# Substitutions in an antibody Fv against a Haliotis beta-microseminoprotein-like protein

The target was a beta-microseminoprotein-like protein from Haliotis (residues unprefixed): MYVSSLFLGLCLIASTYGFCTIDKVYTDMSKFGTITQYCMYRGLKMQVGSHIKTADCMECTCDKNGLSCCGYGIKGGVFGAPEGCKVIADGCTVLMVKADDETKDCFSGSTLIKH

Starting Fv (chains prefixed H: and L:, each numbered sequentially): VH: EVQLVESGAEVKKPGSSVKVSCKASGYTFTDYDIHWVRQAPGQGLEWMGGINPKTGLAYYAQKFQGRVTITADESTSTAYMELSSLRSEDTAVYYCARLKKTPYGGLDVWGQGTTVTVSS VL: QSALTQPASVSGSLGQSVTISCTGTSSDVGGIAFVSWYQQHPGKAPNLMIYESNRASGVSNRFSGSKSGNTASLTISGLQAEDEADYYCSSRLGKYQLVFGGGTKLTVL

Computed backbone of the complex, before any changes:
Amino acid sequence: MYVSSLFLGLCLIASTYGFCTIDKVYTDMSKFGTITQYCMYRGLKMQVGSHIKTADCMECTCDKNGLSCCGYGIKGGVFGAPEGCKVIADGCTVLMVKADDETKDCFSGSTLIKH
Amino acid sequence: EVQLVESGAEVKKPGSSVKVSCKASGYTFTDYDIHWVRQAPGQGLEWMGGINPKTGLAYYAQKFQGRVTITADESTSTAYMELSSLRSEDTAVYYCARLKKTPYGGLDVWGQGTTVTVSS
Amino acid sequence: QSALTQPASVSGSLGQSVTISCTGTSSDVGGIAFVSWYQQHPGKAPNLMIYESNRASGVSNRFSGSKSGNTASLTISGLQAEDEADYYCSSRLGKYQLVFGGGTKLTVL
């Protein structure tokens, strides 16, 4: 019974967006007595006031209350498209394309491919 | 005057679909996302999804993905929400609302609500 | 279950202050982001009061919003009879994902 529930749970965890997270602020003191506050993002020290966007579609801001990160673009939500179209990702960018031709914009039909 | 006006009350049978309209006036329709929020009798607010009317990109609460279709018609400044496979639990007031254009968000203009009753 | 927890009810006397809390329910999803507060009188649509720390247009300065850690608070000072209503918080779980708290009924004594 529980094994079936576990496998069903794993099958249902198919999210198309990233979650928002918050992490604490860290404090250092220099040998000159200067107090510095920073956030830690994947091993990087970020000064308070820093803002980044990552290629894996995370957007993070460091402030005095901590590091807040959210999925953005394709990782920012659950999307749908009108009939005859579909949603695809180009990196982090959400594109709406013709269902039968991903190179064409959903509404205009204009070619999205550049050289 | 910024205004959202919704379509009239609906009585539906289980298993059918309902499509609620939301006509915007008093502002540039394509500049603001439209969201849909429902409220069952005696219950709280439940977010269903939203749409960017300029691009037609619709997004949904996970719970409603597959049953709700949100669309917009720029030429009539009207957004639509269609809910399929109706059940008695879908009896609620359905609101459309406009999302503020600031980074901090908030639904600043609301329609009057559309009562949808699902009964045998 | 809502990802945002609010008390079911709060009460206060005329002229006093009350605070309504809104707490995120999962540390793995992160904290509360972009919190807004709505007031709803019976039979009416909700009305935006606060978005983050800003008051919506026309909202009395008796209403203020704050956030500490994973809890946002709506404070109403100088309670008036017209403040008796249901209050909802909302937060964003992703850039295109929004969630409401369960709501709080405010009774003015």

All structures and outcomes were computed predictions, and none was confirmed by experiment.

## Round 1: L:G31Y

L:G31Y yielded a looser predicted binder than the starting design, which remained the baseline. In CDR-L1, the glycine had only grazed I22, whereas the tyrosine packed against C20 and I22. The added contact did not explain the loss, although a bulky ring may have strained the loop.

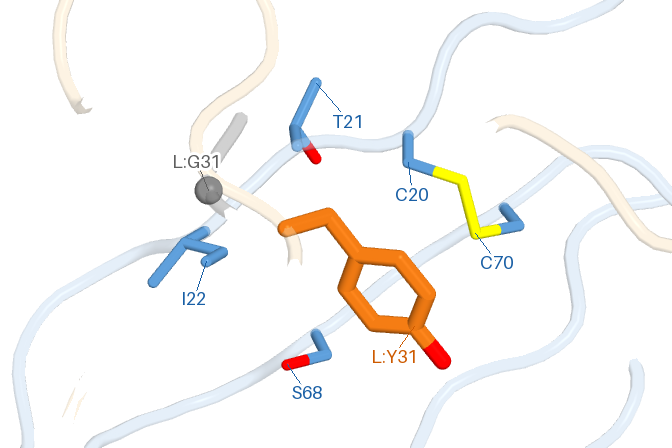
L:G31Y near C20 and I22, with the old side chain in gray, the new one in orange and target residues in blue. In every panel, a dashed line is a polar contact in that particular model; the text follows the consensus of the predictions, so the two can differ.

## Round 2: L:K95Y

The effect of L:K95Y was to weaken predicted binding, and it was not kept. The CDR-L3 lysine had formed a salt bridge with E59 and a backbone hydrogen bond with G76. Tyrosine instead hydrogen-bonded to E59 and rested against Y72, apparently a poor exchange for the charge pair and backbone bond.

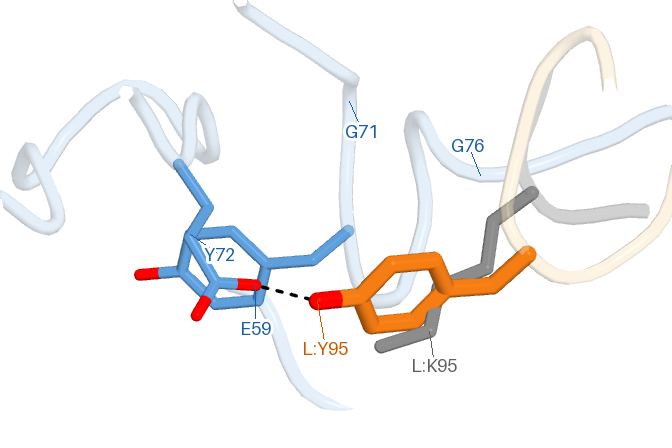
L:K95Y with target residues E59, Y72 and G76.

## Round 3: H:G56R

With H:G56R, predicted binding rose, and the variant became the baseline. The CDR-H2 glycine had scarcely reached M96 and F107, while arginine packed against F107, plausibly because its long side chain suited an aromatic surface. The gain came despite a shift in pose that removed the L:L93 backbone hydrogen bond with C20 and the L:K95 bonds with E59 and G76.

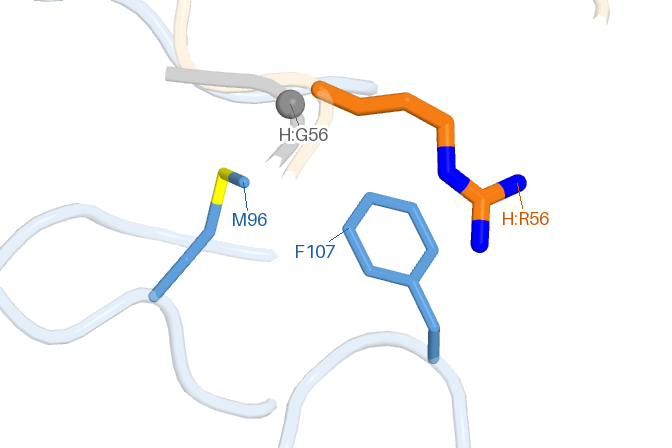
H:G56R with target residues M96 and F107.

## Round 4: H:A58L/H:Y59W/L:S27Y

Modelled binding deteriorated after H:A58L/H:Y59W/L:S27Y, and the set was discarded. In CDR-H2, H:L58 kept the backbone hydrogen bond with G80 and added packing there, while H:W59 lay against F79 as the tyrosine had. In CDR-L1, L:Y27 lost the serine's marginal contact with C20 and I22.

The pose moved, bringing L:A33 onto C20 and L:F34 onto S68 and C70, but separating H:Q65 from V78. No single substitution could be blamed.

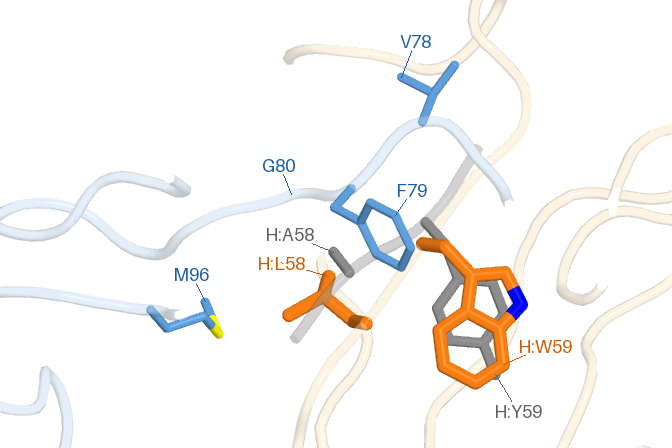
H:A58L/H:Y59W with target residues V78, F79 and G80.

## Round 5: H:L57V

Relative to the baseline, H:L57V made the predicted interaction weaker and was rejected. The CDR-H2 leucine had sat against F79 and V94, both on target strands. Valine contacted F79 and M96 in an altered pose, suggesting that its shorter, beta-branched side chain fitted this hydrophobic patch less well.

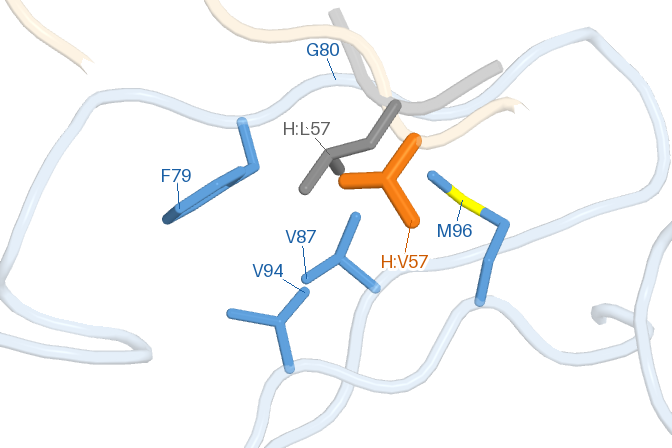
H:L57V with target residues F79, V94 and M96.

## Round 6: L:Q97T

When L:Q97T was examined, computed binding was essentially unaffected, and the baseline stood. The CDR-L3 glutamine had no persistent target contact in this baseline. Threonine hydrogen-bonded to the G76 backbone, the pose changed, and L:Y96 gained a backbone hydrogen bond with G76. These extra bonds brought no evident net benefit.

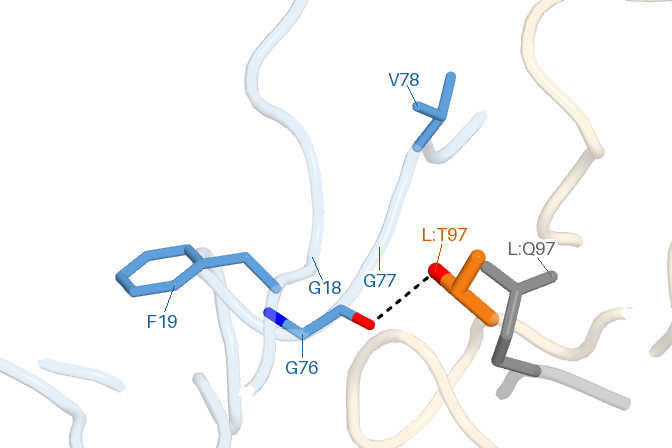
L:Q97T with target residues G76, G77 and V78.

## Round 7: H:K54E/H:R56G/H:P103L

H:K54E/H:R56G/H:P103L gave a looser predicted binder and was not carried forward. Returning to H:G56 replaced the F107 packing with glancing contacts to M96 and F107, and the pose shifted. Neither H:54 in CDR-H2 nor H:103 in CDR-H3 engaged the target consistently, before or after. Loss of the arginine was a plausible cause given round 3, but the other substitutions may have contributed.

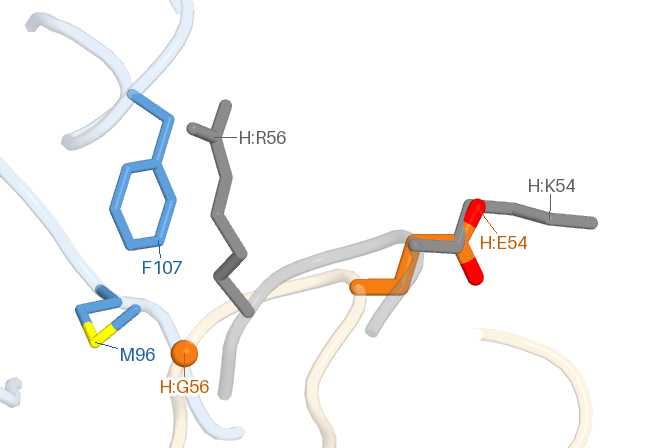
H:K54E/H:R56G with target residues M96 and F107.

## Round 8: H:L57E

H:L57E weakened predicted binding sharply and was discarded. The leucine had covered F79 and V94, but the glutamate variant could not be placed reliably on the target, so its contacts were unknown. The likely difficulty was the cost of burying a charge against nonpolar side chains.

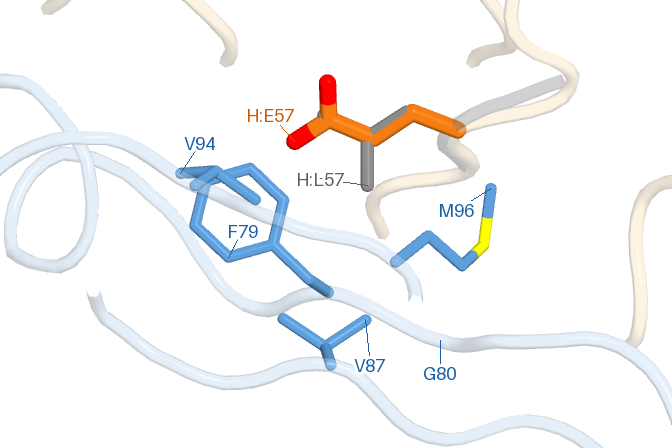
H:L57E, laid onto the earlier design's pose, with target residues F79, V94 and M96.

## Round 9: H:R56K/H:L57Q/L:G31S

Given H:R56K/H:L57Q/L:G31S, predicted binding dropped steeply, and the baseline was retained. Beforehand, H:R56 had contacted F107, H:L57 had contacted F79 and V94, and L:G31 had lacked a stable partner. No dependable pose emerged for the variant. A penalty for polarity at H:57 would agree with round 8, although this combination did not isolate it.

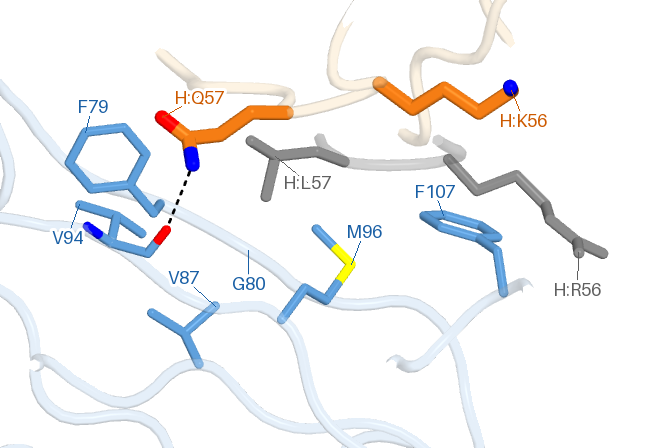
H:R56K/H:L57Q with target residues F79, V94, M96 and F107.

## Round 10: L:S27R

Modelled binding remained comparable after L:S27R, which was not adopted. The CDR-L1 serine had brushed C20 and I22, and arginine only brushed C20. This peripheral position appeared to tolerate a long, charged side chain without gaining from it.

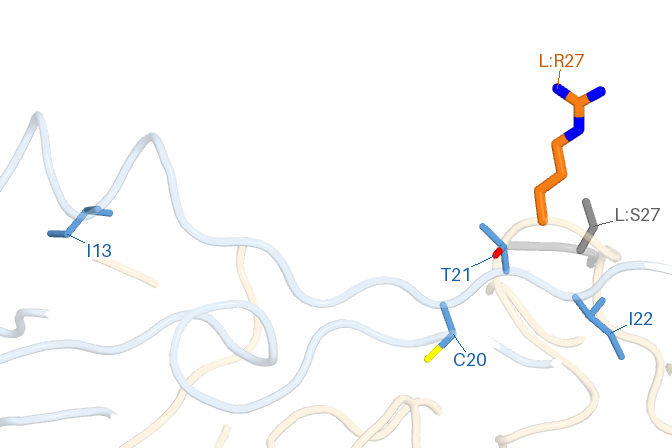
L:S27R with target residues C20, T21 and I22.

## Round 11: L:G94A

Compared with the baseline, L:G94A made the predicted interaction stronger and was carried forward. The CDR-L3 glycine had made no lasting contact, whereas alanine packed against Y17. As the pose shifted, the backbone hydrogen bonds of L:L93 with C20 and L:Y96 with G76 returned, as did the L:K95 salt bridge with E59. The methyl group may have both supplied packing and restricted the loop to a favorable conformation.

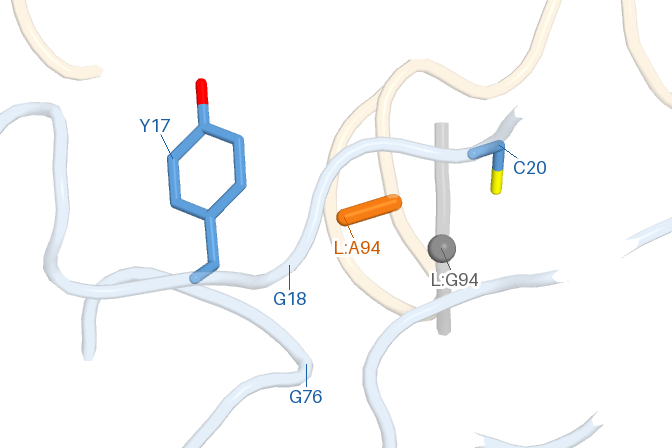
L:G94A, with the old binder laid onto the new pose, beside target residues Y17, C20 and G76.

## Round 12: L:Q97V

L:Q97V was examined next and left computed binding about the same, so the baseline was unchanged. Glutamine now lay against Y17, and valine did likewise, suggesting that this contact did not require the amide group.

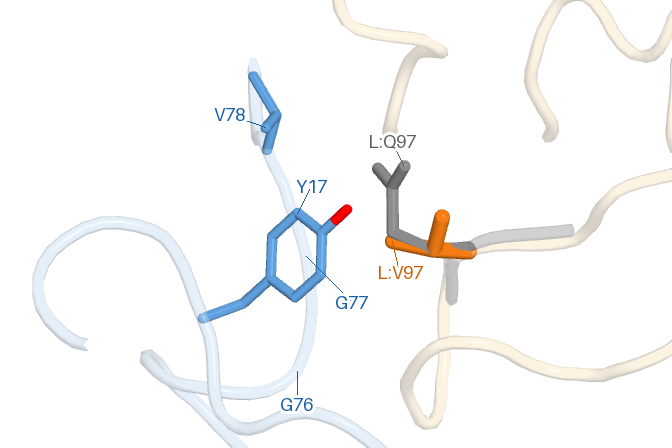
L:Q97V with target residues Y17, G76 and G77.

## Round 13: H:L99A/L:G30E/L:Q97V

Applied together, H:L99A/L:G30E/L:Q97V yielded a tighter predicted binder, which became the baseline. Neither leucine nor alanine at H:99 in CDR-H3 held a target contact. In CDR-L1, L:E30 lost the glycine's faint contact with I22, while L:V97 preserved packing against Y17.

These contacts did not account for the gain. Because L:Q97V alone had been neutral, the benefit presumably involved one or both of the other substitutions, possibly in concert with it.

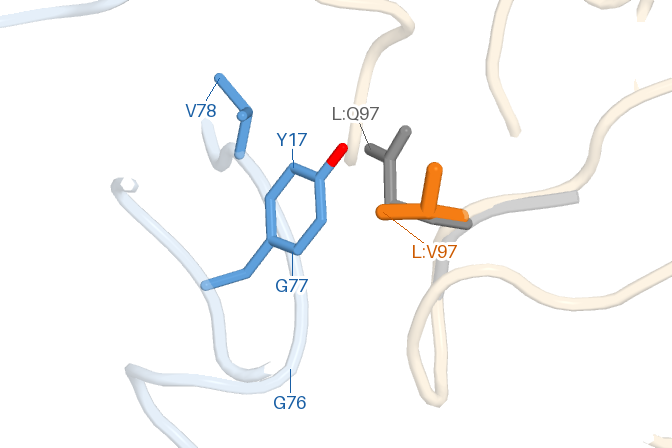
L:Q97V beside target residues Y17, G76, G77 and V78.

## Round 14: H:Y104K

H:Y104K left predicted binding much as it was and was not kept. The CDR-H3 tyrosine had no regular target partner, while lysine formed a salt bridge with D63. The cost of desolvating the two charges may have offset their attraction.

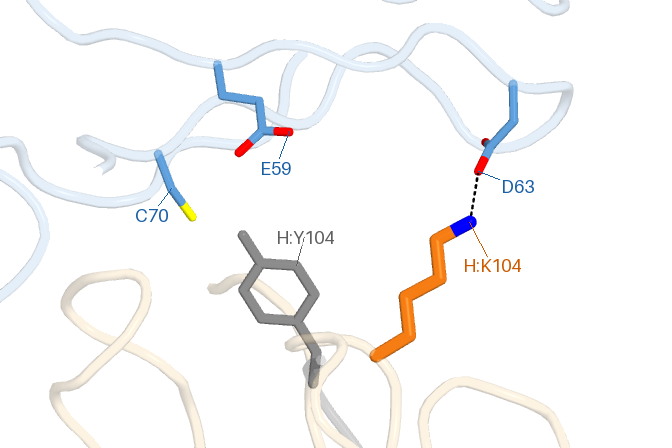
H:Y104K with target residues E59, D63 and C70.

## Final design: H:G56R/H:L99A/L:G30E/L:G94A/L:Q97V

The best design overall came from round 13: VH: EVQLVESGAEVKKPGSSVKVSCKASGYTFTDYDIHWVRQAPGQGLEWMGGINPKTRLAYYAQKFQGRVTITADESTSTAYMELSSLRSEDTAVYYCARAKKTPYGGLDVWGQGTTVTVSS VL: QSALTQPASVSGSLGQSVTISCTGTSSDVEGIAFVSWYQQHPGKAPNLMIYESNRASGVSNRFSGSKSGNTASLTISGLQAEDEADYYCSSRLAKYVLVFGGGTKLTVL

Its predicted binding was far better than that of the starting Fv, although the interface was modelled with only moderate confidence.

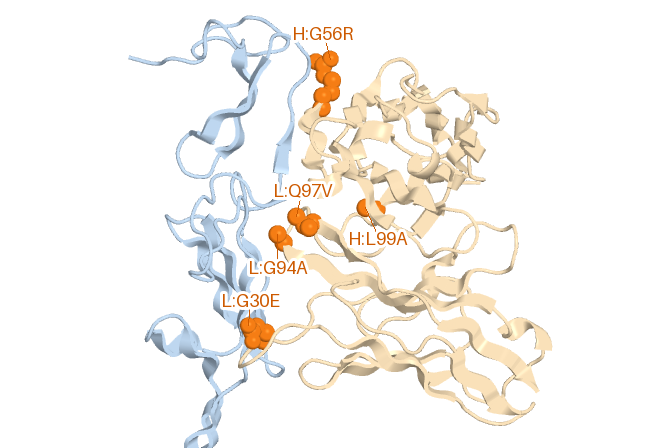
The final complex, with the target in pale blue, the binder in pale orange and side chains that differ from the start as orange spheres.

## What the predictions favored

On the heavy chain, the predictions favored CDR-H2 packing against the target's hydrophobic residues. Arginine was preferred to glycine at H:56, where it reached F107. H:57 was best served by leucine, which finally contacted F79, V94 and M96. H:Y59 and framework H:Y60 placed aromatic rings against F79, H:Q65 contacted V78, and the backbones of H:A58 and H:Y60 paired with G80 and V78, respectively.

On the light chain, they favored alanine over glycine at L:94 against Y17 and lysine at L:95 opposite E59, alongside backbone hydrogen bonds from L:L93 to C20 and L:Y96 to G76. L:A33 and L:F34 added packing against I22 and C70, while L:97 accepted glutamine, threonine or valine.

The predictions argued against a shorter or, especially, an acidic side chain at H:57, and against tyrosine at L:31 or L:95. An added contact, even a hydrogen bond or salt bridge, did not reliably mean stronger predicted binding.